Side-chain swaps in a nanobody against formate dehydrogenase

The target is formate dehydrogenase from Pseudoteredinibacter isoporae, possibly a single domain of it: MNSQSLINMAKQIIANQAIADPREAADALVLHLKKFWAPQMRKELTEALEKNPDYSSDVLNHAIRDLQ

Starting nanobody (VHH), numbered sequentially along the chain: QVQLVETGGGLVQAGGSLRLSCAASGRLSELGYIAWFRQAPGTEREFVALIFWDGFPYYADSVKGRFVISRDNDKNMAYLQMNSLKSEDTAIYYCGASDPGGLGNPPDEDSIQYWGQGTQVTVSS

Predicted complex (target, then binder):
């Protein structure tokens, strides 16, 4: 499983939503992840961002905190 | 049981456009996704694009900005609009579908539960 692909997918989802407020963008991302991503996918995303914080963002950091 | 049928393949000149369609028979889960993969001779099948039930797409870097995936949930259809085609886009294009929580994760091909037969796209220079 390629952890960079999960990060890239999450980033494309954020860009596709085009939500300017980072907290609102994070809430929308969490809703999508909880509905359409398996629990294993969400766990792997969190682990990948913790291992690679340079690839994260404010929106992603908020989202993975809310997934826990 | 879901069967997928691709249409729309063919021969096109470089710089041209082509639209692929994927018709699903049977009922896809609302929690699933539809994806396109492609395979050129002598290579592994590679991810092109996917779209979740809510309409959110994800693209491989090689096609982002040129290809547009969409879906019509009422008709059980997915489409791949391919623009600015290049010779390296020549391949057999496969439609695939899966539910979330399977054995793999998108964009890995192991996540795909149902495959179509494929449709040839040939881009001439």
């Amino acid at each position: 499983m390629n952890s960079q692909s999960l990060i890239n997918m999450a980033k494309q989802i954020i860009a596709n939503q085009a939500i300017a407020d980072p907290r609102e963008a994070a809430d929308a991302l969490v809703l999508h992840l909880k509905k359409f991503w398996a629990p294993q996918m969400r766990k792997e995303l969190t682990e990948a961002l913790e291992k690679n914080p340079d690839y994260s963002s404010d929106v992603l950091n908020h989202a993975i905190r809310d997934l826990q | 049981q879901v069967q997928l049928v691709e249409t729309g393949g063919g021969l096109v000149q470089a710089g041209g456009s082509l639209r692929l369609s994927c018709a699903a028979s049977g009922r896809l889960s609302e929690l699933g996704y539809i994806a396109w993969f492609r395979q050129a001779p002598g290579t592994e099948r590679e991810f092109v694009a996917l779209i979740f039930w809510d309409g959110f797409p994800y693209y491989a870097d090689s096609v982002k900005g040129r290809f547009v995936i969409s879906r019509d949930n009422d008709k059980n259809m997915a489409y791949l609009q391919m623009n600015s085609l290049k010779s390296e886009d020549t391949a057999i294009y496969y439609c695939g579908a899966s539910d979330p929580g399977g054995l793999g994760n998108p964009p890995d091909e192991d996540s795909i539960q149902y495959w179509g037969q494929g449709t040839q796209v040939t881009v001439s220079s």

All structures and binding outcomes below came from computational prediction, and none was measured.

1. F56->I, in the binder's CDR2, gave a large predicted gain over the starting nanobody. The start could not be placed reliably on the target, whereas I56 settled against the target's helical residues I13, N16, Q17 and H32. A compact, branched hydrophobic side chain may have suited this spot better than a broad aromatic ring. This design became the reference.

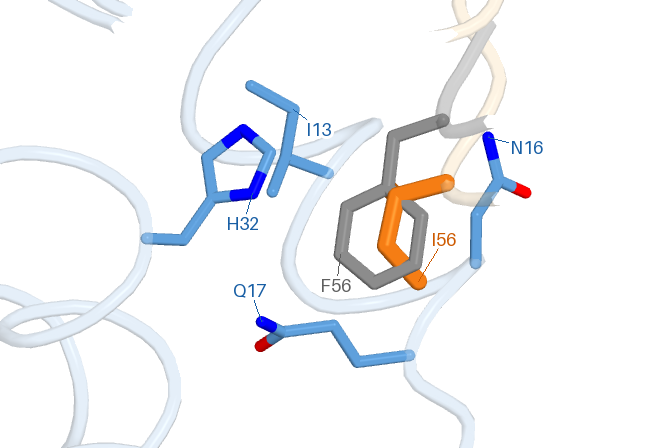
F56->I beside target I13, N16, Q17 and H32, with the old side chain gray, the new one orange and target residues blue. Throughout, dashed lines are the polar contacts of just the one model drawn; the text follows the consensus of the predictions, so the two can differ.

2. Y58->I, also in CDR2, probably ranked lower than the reference. The tyrosine had rested on target M9 and Q12, and the isoleucine kept both while also reaching I13. The contacts offered no clear reason for a loss, and the swap was not kept at this point.

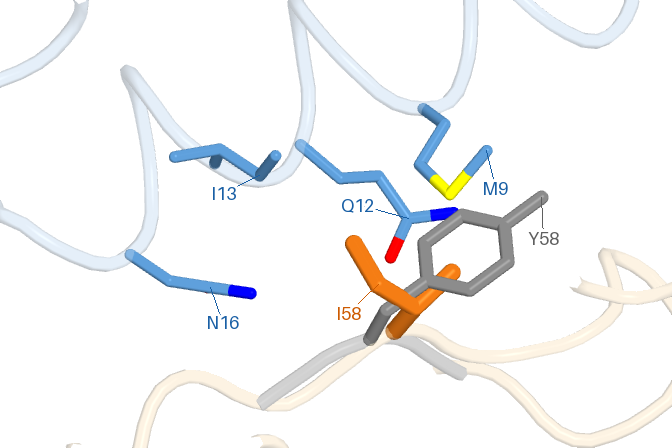
Y58->I with target M9, Q12, I13 and N16.

3. G102->K, in CDR3, was predicted to bind much worse. Neither residue touched the target consistently, but their neighbors changed partners. Binder L103 picked up target M41, while binder N105 lost M41 and binder P107 lost target M1. Glycine permits backbone angles that other residues resist, so the lysine may have reshaped the loop. The reference stood.

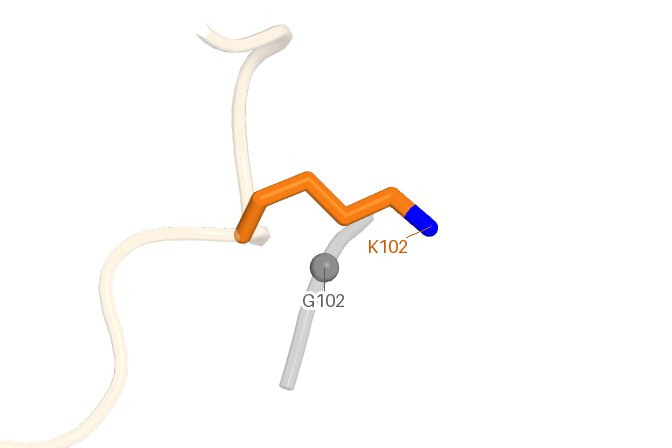
G102->K, with no target residue near enough to be drawn.

4. F52->G/I56->E/Y58->W was computed to be strongly unfavorable and was dropped. In the reference, these CDR2 residues had covered much of the site: F52 lay on target M9, H32 and F36, I56 on I13, N16, Q17 and H32, and Y58 on M9 and Q12. The variant had no dependable binding position. Removing a ring, putting a charge beside I13 and adding bulk could each have hurt, and their effects could not be separated.

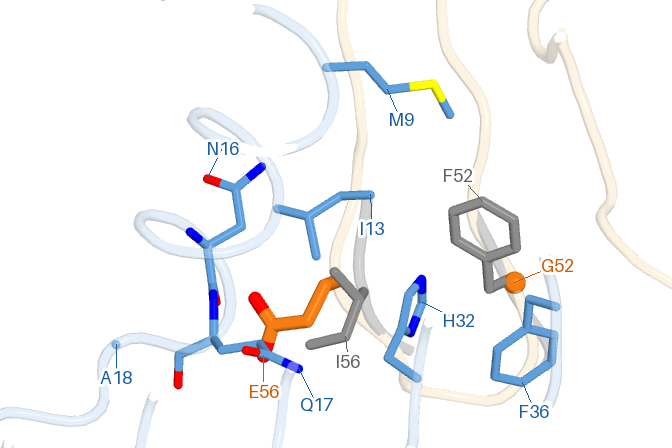
I56->E and F52->G laid onto the earlier design's pose, with target M9, I13, N16, Q17, A18, H32 and F36.

5. P57->T/P106->E ranked far lower than the reference. P57 in CDR2 had sat against target N16 and hydrogen-bonded to it through its backbone, and P106 in CDR3 had lain on target M9 and M41. With both prolines replaced, the nanobody could no longer be positioned reliably. This design alone did not show which swap mattered, and it was set aside.

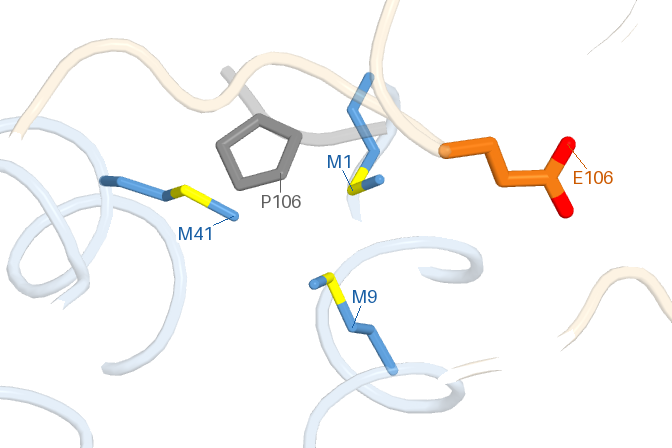
P106->E laid onto the earlier design's pose, with target M1, M9 and M41.

6. G102->K/P106->E brought a large predicted loss and was not kept. K102 only grazed target F36, and E106 traded the proline's packing on M9 and M41 for a faint touch on N2. Binder L103 moved onto those methionines, while binder L31, N105 and P107 lost target K35, M41 and M1, respectively. Since G102->K had been very costly alone, the result said little about the glutamate.

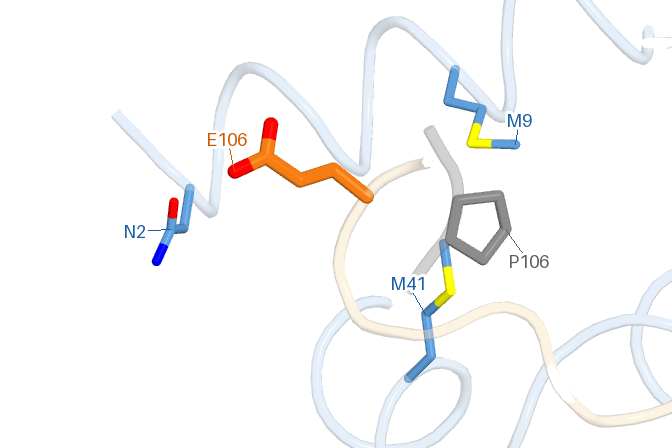
P106->E with target N2, M9 and M41.

7. P57->T on its own was predicted to bind far more weakly. No trustworthy pose remained, so the proline's packing and backbone hydrogen bond with target N16 had no counterpart. Threonine has the same backbone carbonyl, which suggested that the proline ring mattered for shaping CDR2 or fitting against N16. This swap was enough to account for design 5, and P57 stayed.

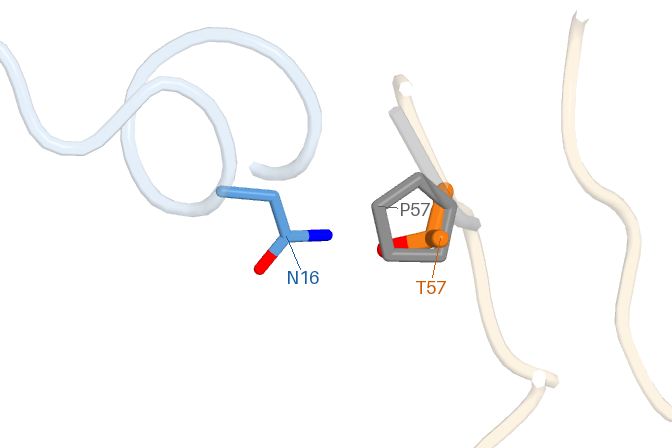
P57->T laid onto the earlier design's pose, with target N16.

8. Y58->I/N105->G/P106->E was predicted to bind better and became the reference. I58 lay on target M9 and I13, where the tyrosine had covered M9 and Q12. G105 only brushed M1, M9 and M41, giving up the asparagine's packing on M41. E106 left the proline's place on M9 and M41 to rest on M1 and S5, hydrogen-bonding to S5, and binder P107 lost M1.

Meanwhile, the unchanged binder L103 packed against target W37 and formed backbone-to-backbone hydrogen bonds with F36 and A38. Gaining a glycine and shedding a proline may have freed CDR3 to pair with this stretch of target backbone. The credit belonged to the combination, especially as Y58->I alone had probably been unfavorable.

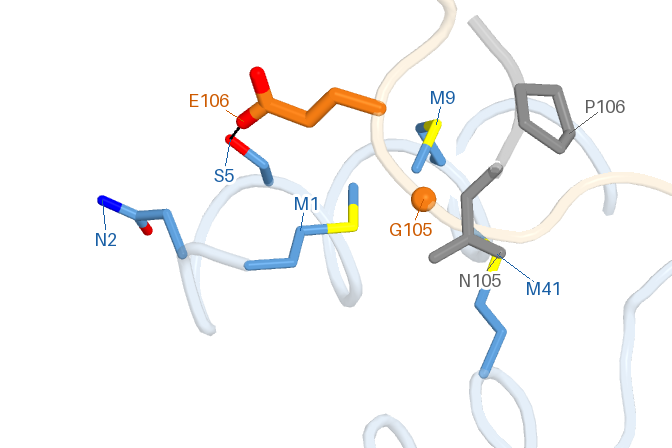
P106->E and N105->G, with the old binder laid onto the new pose, near target M1, N2, S5, M9 and M41.

9. G102->K, now made in the new reference, ranked much lower. Glycine and lysine alike only skimmed target F36, but the adjacent binder L103 lost its backbone hydrogen bond to F36. As in design 3, the visible change lay beyond the swapped residue, consistent with the glycine supporting the loop's shape. G102 was retained.

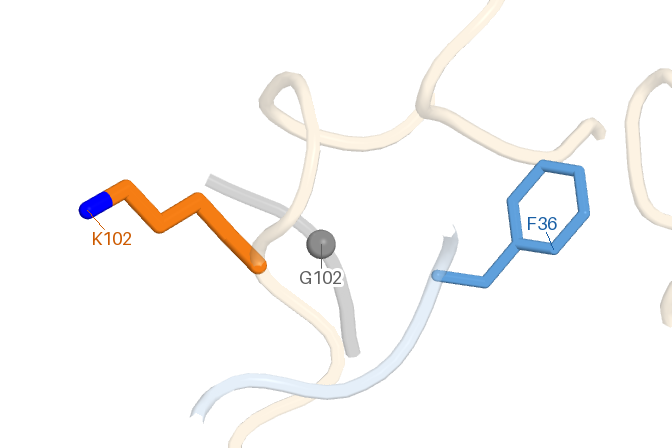
G102->K with target F36.

10. I56->K/G104->K was predicted to bind much worse and was discarded. I56 had nestled among target I13, N16, Q17 and H32, while G104 in CDR3 had lightly touched A38 and M41. The variant could not be placed with confidence. Burying a charge at 56 was a plausible cause, echoing the glutamate in design 4, but neither charged swap there was tested alone.

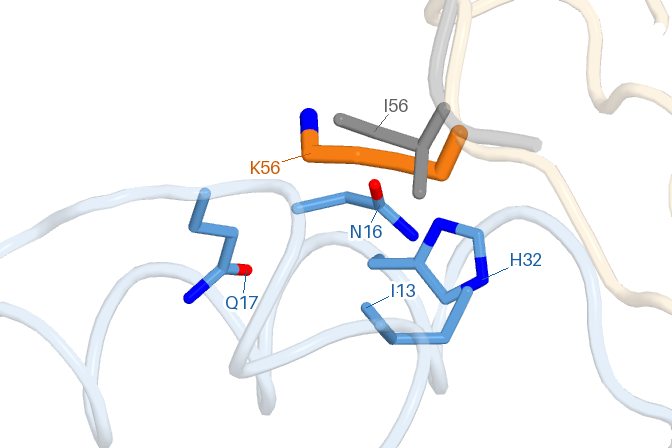
I56->K with target I13, N16, Q17 and H32.

11. G32->D/G104->Y/G105->V gave a predicted loss. In CDR1, D32 lacked even the glycine's light touch on target F36. Y104 packed on A38, which the glycine had only grazed, and V105 brushed M1 and M41 but no longer M9. Binder E106 also stopped packing on target S5. Replacing three glycines may have restricted the loops more than the new packing could repay, and the reference was unchanged.

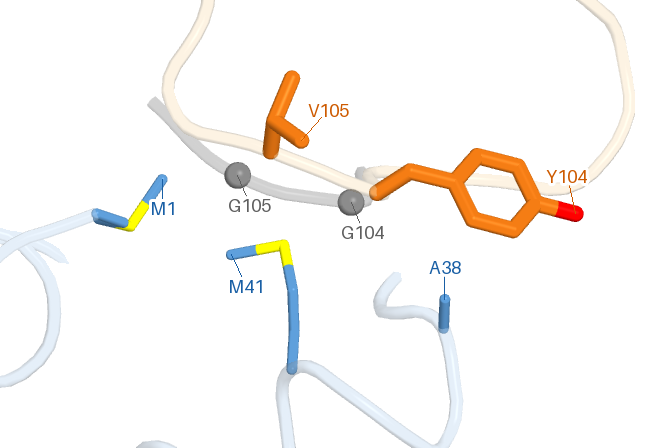
G105->V and G104->Y with target M1, A38 and M41.

12. L31->V/L103->Y was computed to be highly unfavorable. V31 in CDR1 rested on target K35 as the leucine had. Y103, however, only grazed A38, losing the leucine's packing on W37 and M41 and its backbone bonds to F36 and A38. Binder I58 gained target Q12, and binder E106 lost its packing on S5. The contacts pointed to a poorly fitting tyrosine as the likelier cause, though it was not isolated. Neither swap was kept.

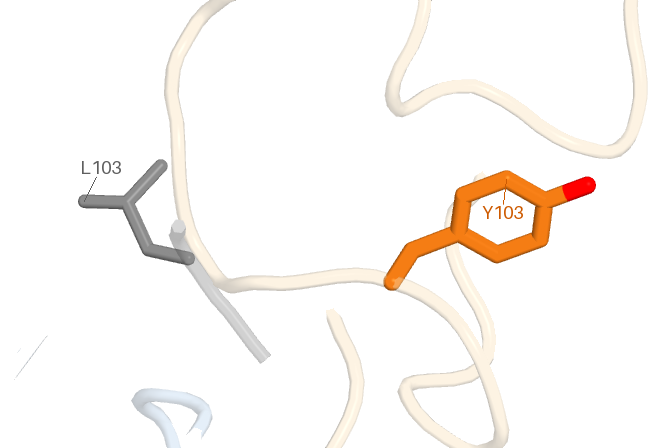
L103->Y, with the old binder laid onto the new pose and no target residue near enough to be drawn.

13. G104->Q/S111->Q, both in CDR3, was predicted to bind more tightly and became the reference. Q104 lightly touched target A38 and M41, as the glycine had, and also reached M1. Position 111 had no lasting target contact before or after. Such small changes did not explain the gain, and neither glutamine could be credited individually.

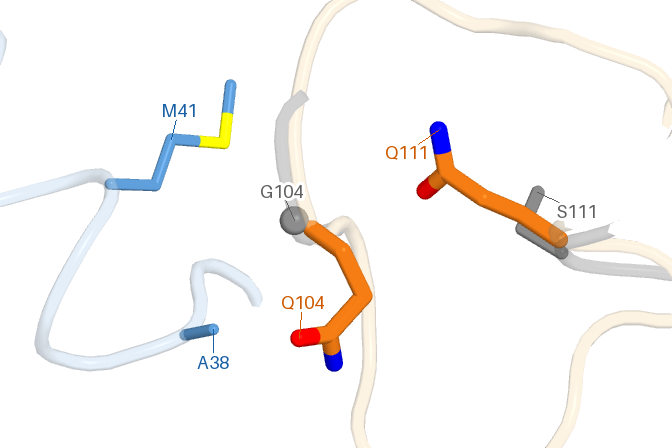
G104->Q and S111->Q with target A38 and M41.

14. L103->F ranked far lower. The phenylalanine kept the backbone bonds to target F36 and A38 and the packing on W37, but lay on M9 instead of M41. Binder I58 gained target Q12, while binder E106 lost both its packing and its hydrogen bond with S5. Together with design 12, this suggested that an aromatic ring at 103 disturbed the fit further along CDR3. The leucine stayed.

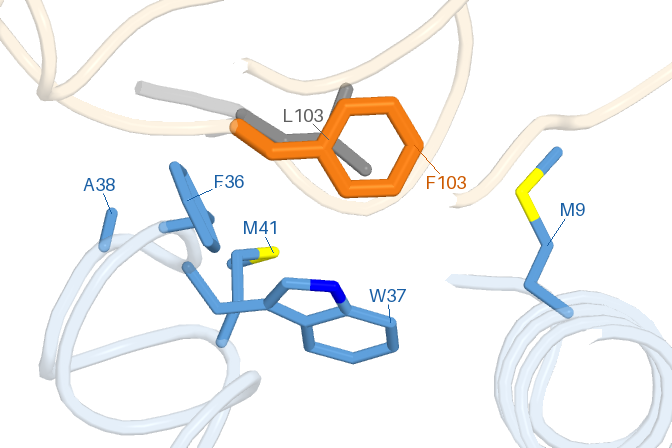
L103->F with target M9, F36, W37, A38 and M41.

15. G101->P, in CDR3, ranked about level with the reference. The glycine had just reached target A38, and the proline skimmed F36, W37 and A38 without packing firmly. The loop apparently tolerated a rigid residue here, right beside the sensitive G102. With no predicted advantage, the swap was left out.

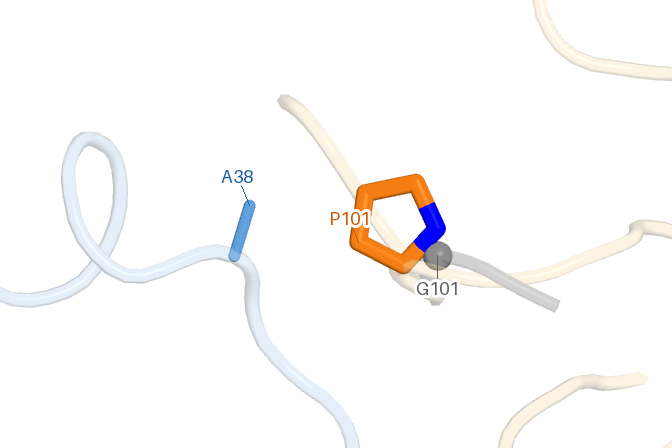
G101->P with target A38.

16. W53->S/E106->Y was predicted to bind more weakly. In CDR2, the tryptophan had packed on target F36, which the small serine hardly reached. Y106 lay on S5 and M9 but lacked the glutamate's hydrogen bond to S5, and binder L31 lost target K35. The missing aromatic contact, the missing bond or both could have been responsible. The reference stood.

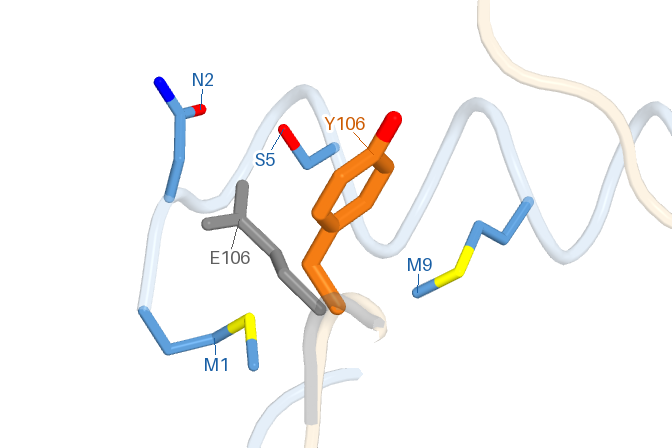
E106->Y with target M1, N2, S5 and M9.

17. L31->R made essentially no predicted difference and was not adopted. The leucine's packing on target K35 gave way to glancing contacts with K34, K35 and F36. That even a positive charge was tolerated beside these lysines suggested that this CDR1 position contributed little.

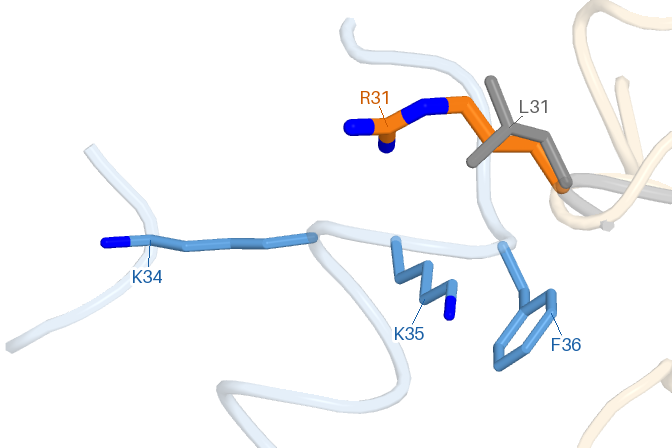
L31->R with target K34, K35 and F36.

18. D54->T/Y59->G, both in CDR2, produced a large predicted loss. D54 had hydrogen-bonded to target H32 and rested on F36, and the backbone of Y59 had bonded to Q12. The variant found no reliable placement. Threonine removed a carboxylate well suited to histidine, and glycine may have loosened the backbone facing Q12, but the two effects were not separated. Both swaps were dropped.

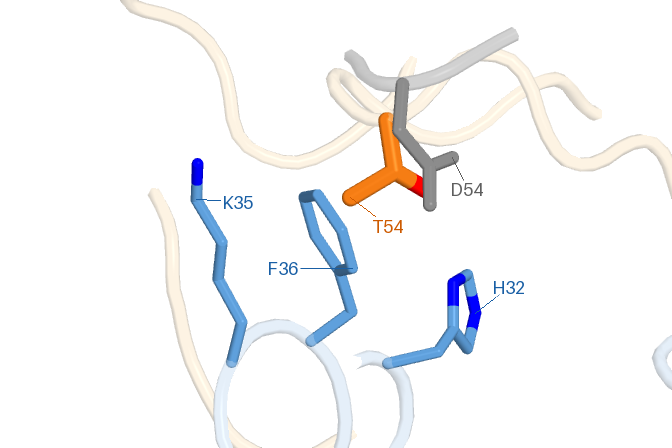
D54->T laid onto the earlier design's pose, with target H32, K35 and F36.

19. I56->M/Y59->F/G105->L was predicted to bind much worse and was not kept. M56 retained the isoleucine's partners, target I13, N16, Q17 and H32, and F59 retained the backbone bond to Q12. L105 brushed M1 and M41 but, unlike the glycine, missed M9. The clearest change was that binder P57 lost its backbone bond to target N16. The neighboring methionine may have shifted CDR2, though any of the swaps could have contributed.

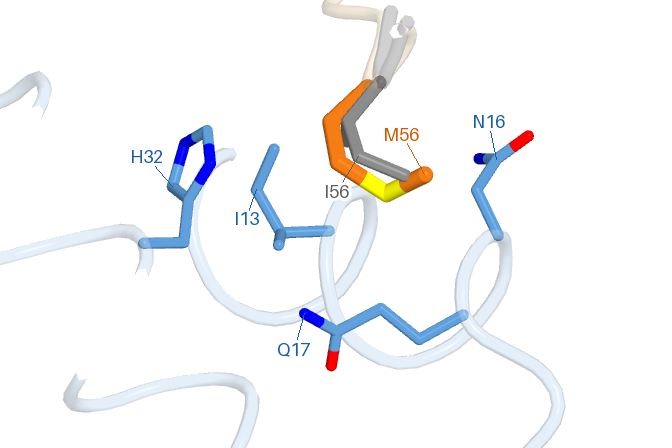
I56->M with target I13, N16, Q17 and H32.

The best design overall was design 13, carrying F56->I/Y58->I/G104->Q/N105->G/P106->E/S111->Q. It ranked far higher than the start and had a confidently predicted interface.

Final sequence: QVQLVETGGGLVQAGGSLRLSCAASGRLSELGYIAWFRQAPGTEREFVALIFWDGIPIYADSVKGRFVISRDNDKNMAYLQMNSLKSEDTAIYYCGASDPGGLQGEPDEDQIQYWGQGTQVTVSS

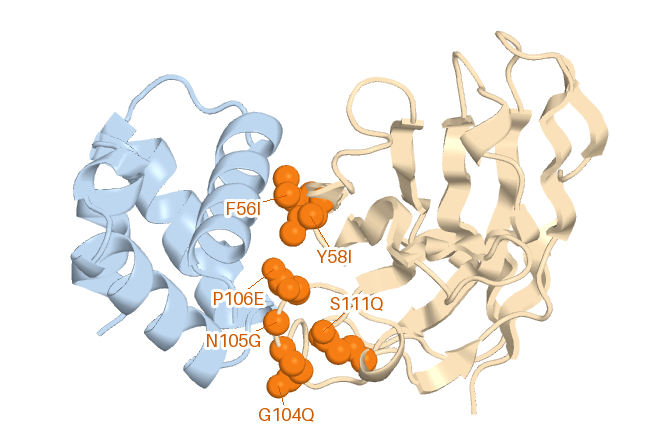
The whole final complex, with the target pale blue, the binder pale orange and side chains that differ from the start as orange spheres.

For this target, the predictions favored a CDR2 fitted closely to the helices. Binder position 56 did best with a compact, branched hydrophobe, isoleucine, against target I13, N16, Q17 and H32, and position 57 with proline against N16. Around them, binder F52 and W53 supplied aromatic packing on target F36, D54 offered a carboxylate to H32, and the Y59 backbone bonded to Q12, although these residues were only changed in combinations. Binder I58 covered target M9 and I13, but was favored only together with the CDR3 swaps.

In CDR3, the predictions favored glycine at 102 and leucine at 103, whose side chain lay on target W37 and M41 while its backbone paired with F36 and A38. That pairing appeared in the design that brought in binder G105 and E106, the glutamate accepting a hydrogen bond from target S5. Binder P107 finished on target M9. The glutamines at 104 and 111 helped as a pair for unclear reasons, and positions 31 and 101 tolerated the single swaps tried.

The clearest things to avoid, by these predictions, were phenylalanine at binder position 56 or 103, threonine at 57 and lysine at 102. Charges at 56, tyrosine at 103 and larger hydrophobes at 105 were also suspect, but appeared only alongside other swaps. Touching more target residues did not reliably help, and the favored designs were those that combined snug packing with intact backbone hydrogen bonds.